Mutations in a minibinder against a Synechococcales fibrillin-domain protein

The starting design was a 71-residue minibinder with three helices and a C-terminal tail, set against a largely hydrophobic surface of a plastid lipid-associated protein/fibrillin conserved domain-containing protein from Synechococcales. All structures and binding effects here are computed predictions; no binder was made or assayed.

Target sequence: MDPTLAGTPDAADLLRMEAISRRQGGAVEAAQLIGSWRLQRTWPRGSQRPADLASGLLRAFGARLVIEAPGPGEELAIRNSVQLGGVELTFAGQARLEGKRPLLLFRFERLRLALGPWRALDRALPQQLPFDQQRASGLPFFALIGGGVNQGWLAARGRGGGLALWTLDPADDRAHASA

Starting design: MEELLKAAKKLAEEYAKKNPEAKELMDEIEEAVKKASGSDSEAVEIARILFAIAGLQYINMYSTGGVEDDN

Binder helix 1 lay against the target helix bearing Leu57 and Phe61. Helix 2 covered target strand residues from Leu111 to Arg123. Helix 3 ran from the target's Leu84 and Val87 past Phe91 to Phe142 and the Arg159–Gly160 loop. Each trial mutated the reference, the leading design at that point, and was compared with it.

Trial 1. A32L/Y62V changed Ala32 in helix 2, which touched target Ala120 and Leu121, and Tyr62 in helix 3, which met target Phe106, Pro140 and Phe142. The predicted effect was negative, and both were dropped. The variant could not be placed reliably. Leucine may have crowded a close helix–strand contact, or branched valine may have suited the helix end poorly.

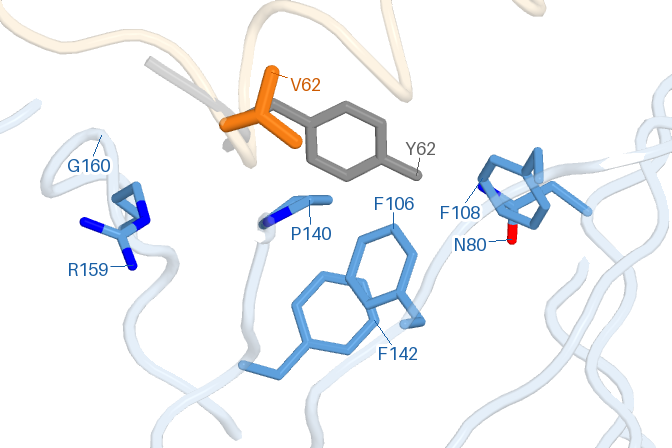
Y62V near target Phe106, Pro140 and Phe142, with the old side chain gray, the new one orange and target residues blue. These views use one predicted model apiece and draw its polar contacts as dashes; only those that persist from model to model count as bonds in the text.

Trial 2. N60L/E68S replaced Asn60, which grazed target Gly160 and Gly162, and Glu68, a tail residue with no lasting contact. The pair was predicted to be tolerated, leaving the reference unchanged. Leu60 hydrogen-bonded to target Gly162 backbone to backbone, which needs no particular side chain, and Ser68 stayed free.

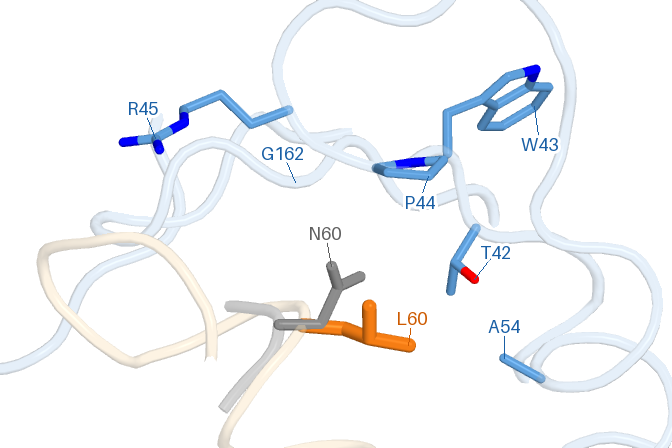
N60L beside target Thr42, Trp43 and Gly162.

Trial 3. A8S/F51S put serines at Ala8, which faced target Phe61, and Phe51, which rested on target Leu89 and Phe91. The modelled interaction got weaker, so neither was kept. No dependable binding position emerged. Both mutations brought hydroxyls to nonpolar surfaces, and losing the large ring was plausibly the greater cost.

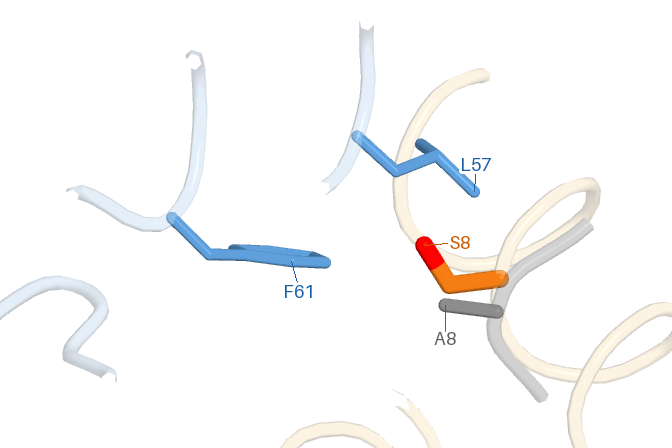
A8S near target Leu57 and Phe61.

Trial 4. Y58M/G66L altered Tyr58, a helix 3 neighbor of target Phe108, and Gly66, unengaged in the tail. Predicted affinity held level, and the reference stood. Flexible Met58 reached both Phe91 and Phe108 on the target, apparently an adequate substitute for the ring, while Leu66 found no partner.

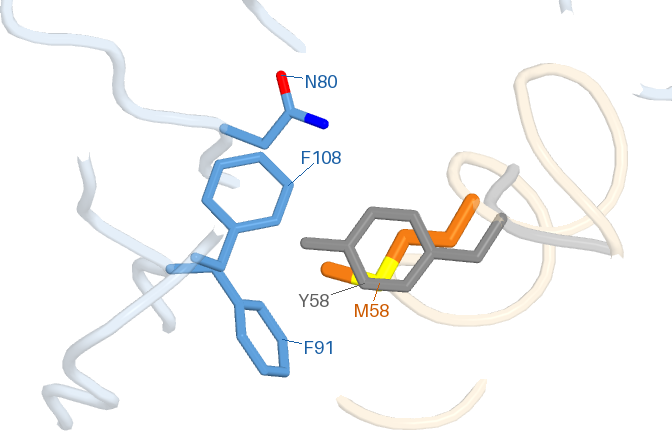
Y58M with target Asn80, Phe91 and Phe108.

Trial 5. L50F/E68D paired a change at Leu50, nestled among target Phe61, Val82, Gln83, Val87 and Leu89, with another at the free Glu68. The modelled interface deteriorated, and the variant was set aside. Its placement was uncertain. Since position 68 had accepted serine, the likelier cause was a rigid ring too bulky for the leucine's pocket.

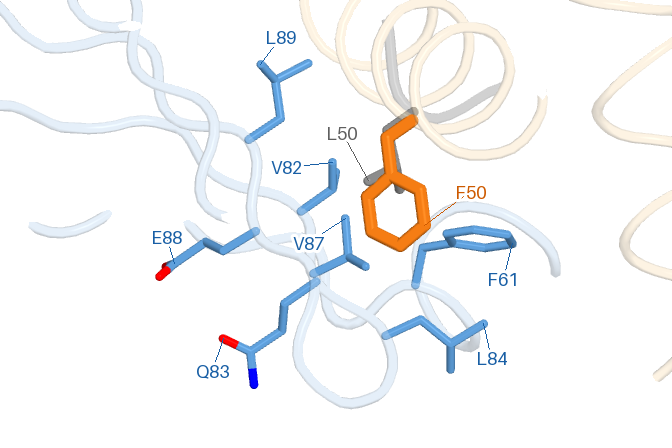
L50F among target Phe61, Val82, Val87 and Leu89.

Trial 6. L11F enlarged Leu11 in helix 1, which only brushed target Leu57. The predicted effect was neutral, and it was not adopted. The new ring settled against Leu57, but binder Leu25 lost target Arg123, so contacts may have been redistributed without net gain.

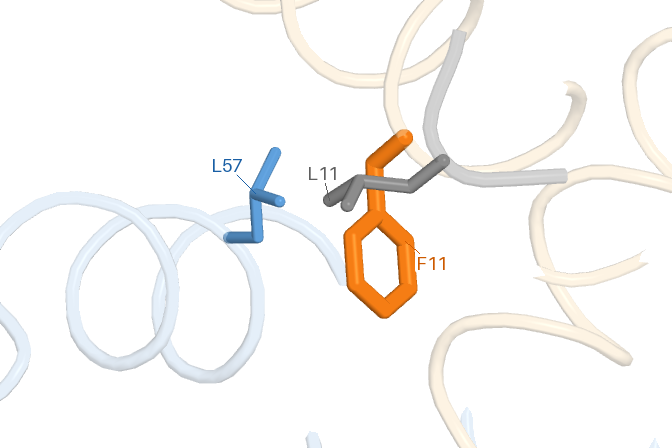
L11F next to target Leu57.

Trial 7. A7Q lengthened Ala7, which lay just within reach of target Leu53. The modelled interaction was about as strong as before, and the reference remained. Gln7 leaned on Leu53, but a polar amide probably gained little from a leucine.

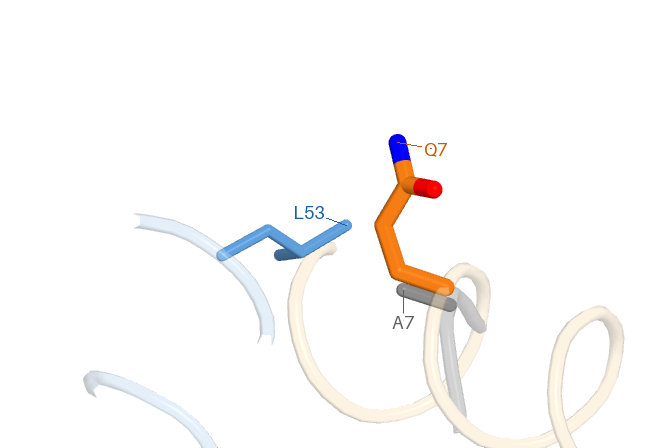
A7Q next to target Leu53.

Trial 8. Y62Q/S63N exchanged Tyr62, against target Phe106, Pro140 and Phe142, and Ser63, marginally touching target Gly160. Predicted affinity scarcely moved, and neither was retained. Gln62 kept only Pro140, while Asn63 skimmed target Pro140 and Arg159. The aromatic ring therefore seemed dispensable, making its loss alone an unlikely explanation for trial 1.

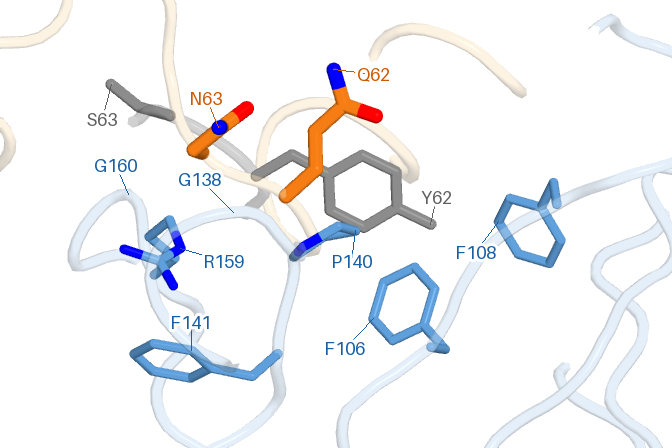
Y62Q/S63N near target Phe106, Pro140, Arg159 and Gly160.

Trial 9. E28R/A54G reversed the charge of Glu28, salt-bridged to target Arg123, and trimmed Ala54, which touched target Phe91. The pair was predicted to be damaging and was discarded. Arg28 made no stable contact, and Gly54 only grazed target Val82. Charge repulsion, lost packing or glycine's loosening of helix 3 could each have contributed.

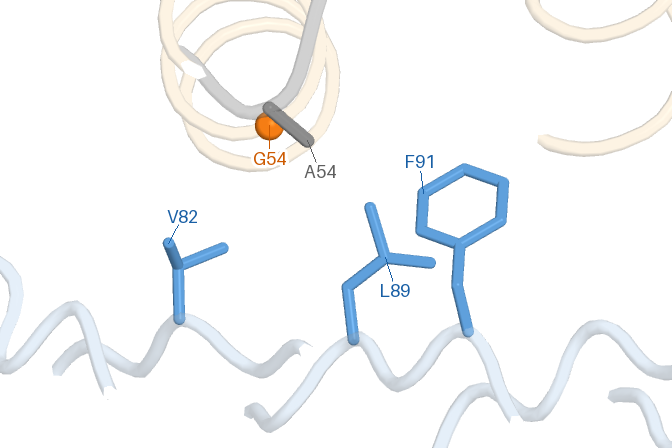
A54G near target Val82, Leu89 and Phe91.

Trial 10. A36F/N60Y placed rings at Ala36, which touched target Ala120, and Asn60, loosely beside target Gly160 and Gly162. The modelled interface was no better or worse, so the reference stayed. Phe36 spread over target Leu115, Trp118 and Ala120, and Tyr60 met target Thr42, Pro44, Ala51 and Ala54. Both sites evidently had room, but the contacts do not explain why filling it brought no benefit.

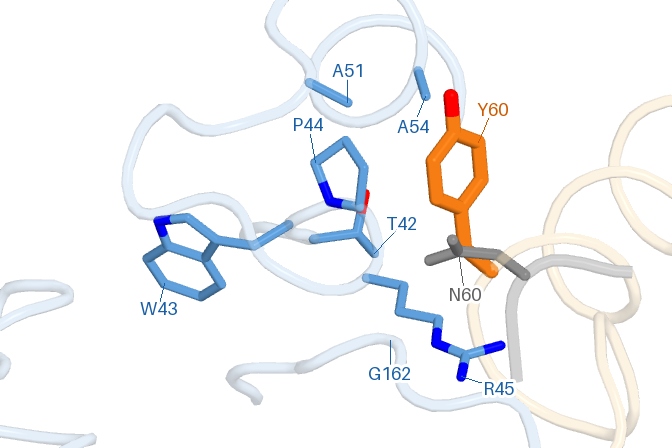
N60Y with target Thr42, Pro44, Ala51 and Ala54.

Trial 11. L25I/A36M changed Leu25, lying against target Leu111 and Arg123, and Ala36, opposite target Ala120. Both together were predicted to be tolerated, without displacing the reference. Met36 covered the same patch as Phe36 had, while Ile25 largely withdrew from its partners. Gains at one end of helix 2 may have offset losses at the other.

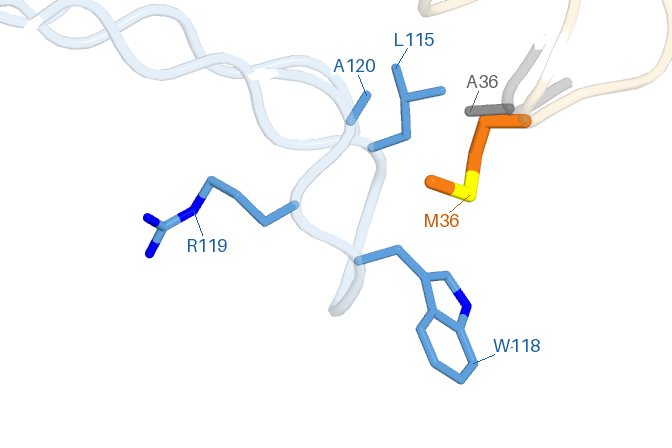
A36M beside target Leu115, Trp118 and Ala120.

Trial 12. E28Y/I29Y substituted Glu28, the partner of target Arg123, and Ile29, which touched target Leu111. Predicted affinity fell, and both were rejected. The model gave no trustworthy arrangement. As in trial 9, the acidic side chain was gone, and adjacent tyrosines may also have crowded the target's strands.

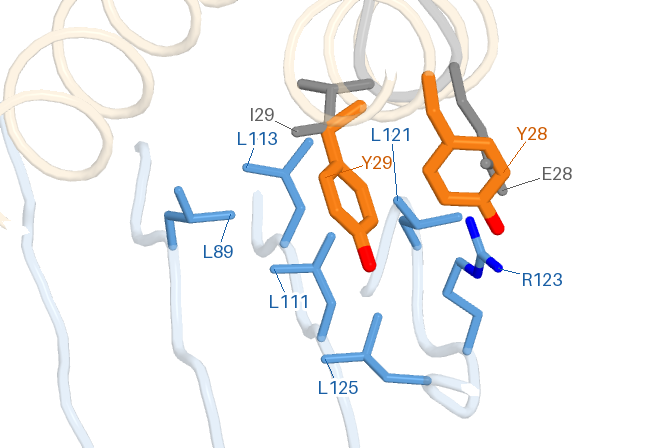
E28Y/I29Y laid onto the earlier design's pose, near target Leu111, Leu113, Leu121 and Arg123.

Trial 13. I46V/Y58F shortened Ile46, which sat on target Leu84 and Val87, and removed the hydroxyl from Tyr58, beside target Phe108. The predicted effect was negligible, and the reference was unchanged. Val46 kept the same partners, and Phe58 touched target Phe91 and Phe108. These conservative swaps probably preserved the hydrophobic fit.

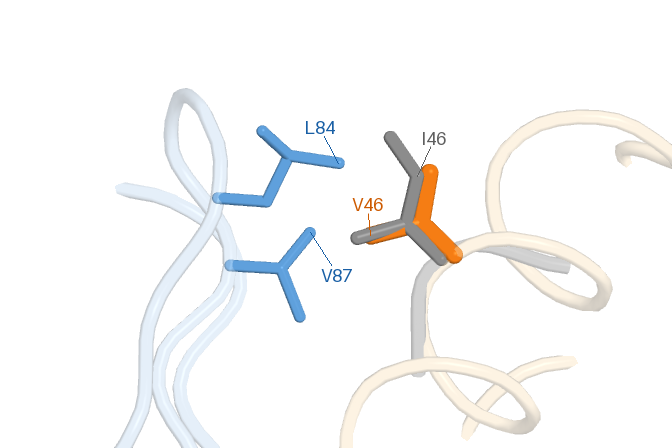
I46V against target Leu84 and Val87.

Trial 14. I46Y/V67L revisited Ile46, on target Leu84 and Val87, and enlarged Val67, which glanced off target Arg159. The modelled interaction got stronger, and this variant became the reference. Tyr46 kept its partners and added target Gly85, while Leu67 met target Arg45 and Gly160. A ring lying over the exposed glycine backbone and a better-anchored tail were both plausible causes, but neither was isolated.

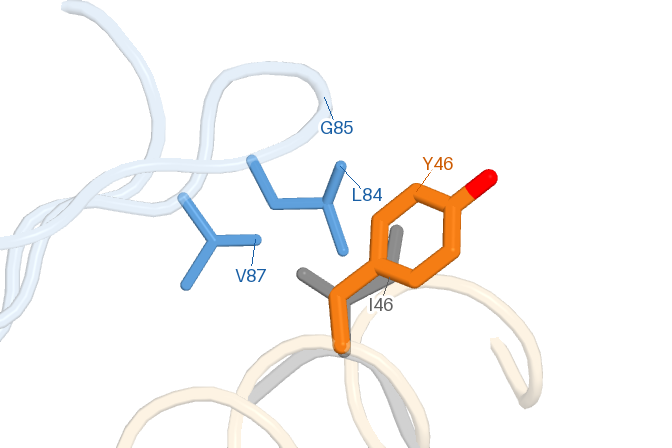
I46Y with target Leu84, Gly85 and Val87.

Trial 15. I29F/I49Y introduced aromatics at Ile29, now touching target Leu111 and Leu113, and Ile49, against target Phe61. The modelled interface deteriorated sharply, so the trial 14 design remained the reference. No convincing complex was predicted. A ring at position 29 had also featured in trial 12, suggesting limited space, though Tyr49 could equally have crowded Phe61.

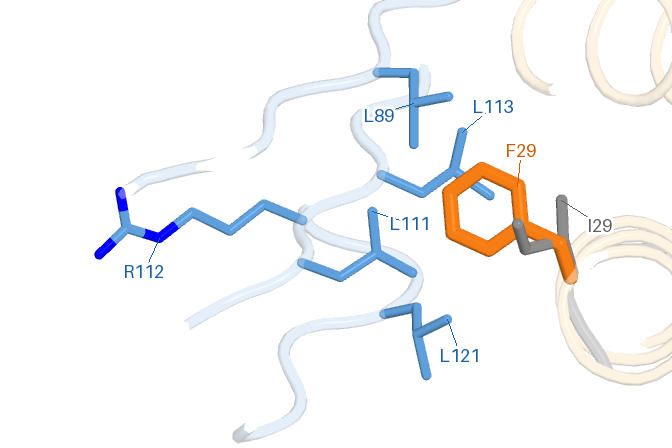
I29F near target Leu89, Leu111, Leu113 and Leu121.

Trial 16. L4Y/Y58M changed Leu4, which touched target Leu57 in the reference, and Tyr58, by then without a steady partner. The pair was predicted to be advantageous and was carried forward. Tyr4 lay along target Leu53, Gly56, Leu57 and Ala60, where the small glycine and alanine likely left room for a ring. Met58 engaged target Phe91 and Phe108. Its neutral showing in trial 4 pointed toward Tyr4, but the background had changed, so the credit remained uncertain.

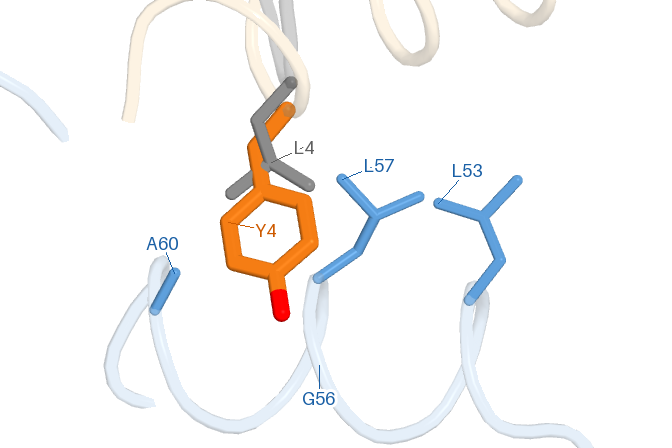
L4Y along target Leu53, Gly56, Leu57 and Ala60.

Trial 17. Y62Q alone replaced Tyr62, which now hydrogen-bonded to target Asn80 and contacted target Phe106, Phe108 and Phe142. Predicted affinity rose, and the mutation was kept. Gln62 touched target Phe106 and Pro140. Binder Gln57 switched its hydrogen bond from target Asn80 to Thr42, and binder Asn60 also bonded to Thr42. The slimmer side chain may have let the helix end reseat. Glutamine had been neutral alongside S63N in trial 8, so its benefit seemed to depend on context.

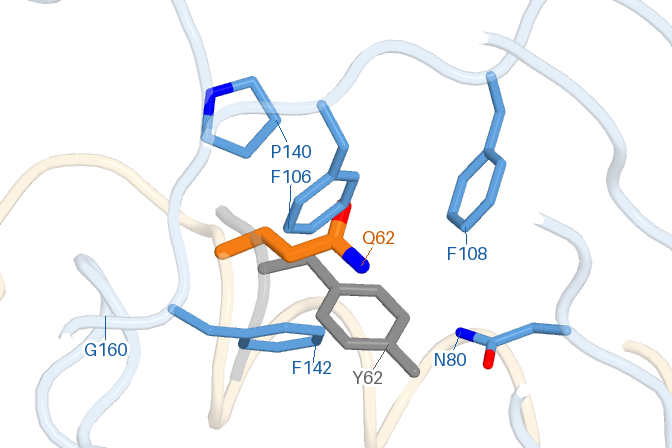
Y62Q near target Asn80, Phe106, Pro140 and Phe142.

The best design overall carried L4Y/I46Y/Y58M/Y62Q/V67L. Its predicted binding was far stronger than the starting design's, and its interface was modelled with confidence.

Final design: MEEYLKAAKKLAEEYAKKNPEAKELMDEIEEAVKKASGSDSEAVEYARILFAIAGLQMINMQSTGGLEDDN

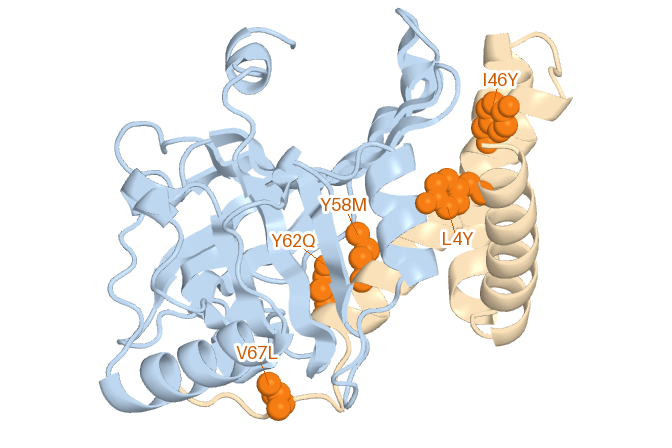
The final complex, with the target pale blue, the binder pale orange and side chains that differ from the start as orange spheres.

For this target, the predictions favored a close-fitting hydrophobic center. Binder Leu50 filled the pocket around target Phe61, Val82 and Leu89, supported by Ala8, Ile49, Phe51 and Ile53. Binder Ile29 and Ala32 fitted against the target's strands, beside the salt bridge from Glu28 to target Arg123. Methionines at 58 and 61 covered target Phe91, Phe108 and Phe142.

Around that center, the favored designs had tyrosines at binder positions 4 and 46, next to target glycines, and leucine at 67, near the target's Arg157 and Arg159. At the end of helix 3 they had amides: Gln57 and Asn60 bonding to target Thr42, and glutamine at 62. Added bulk at 7, 11, 36 or 60 brought no evident predicted gain.

The predictions disfavored rings at 29, 49 or 50, leucine at 32, valine at 62, serine at 8 or 51, glycine at 54 and loss of the acid at 28. Each of these cautions came from a paired mutation, so the individual costs remained uncertain.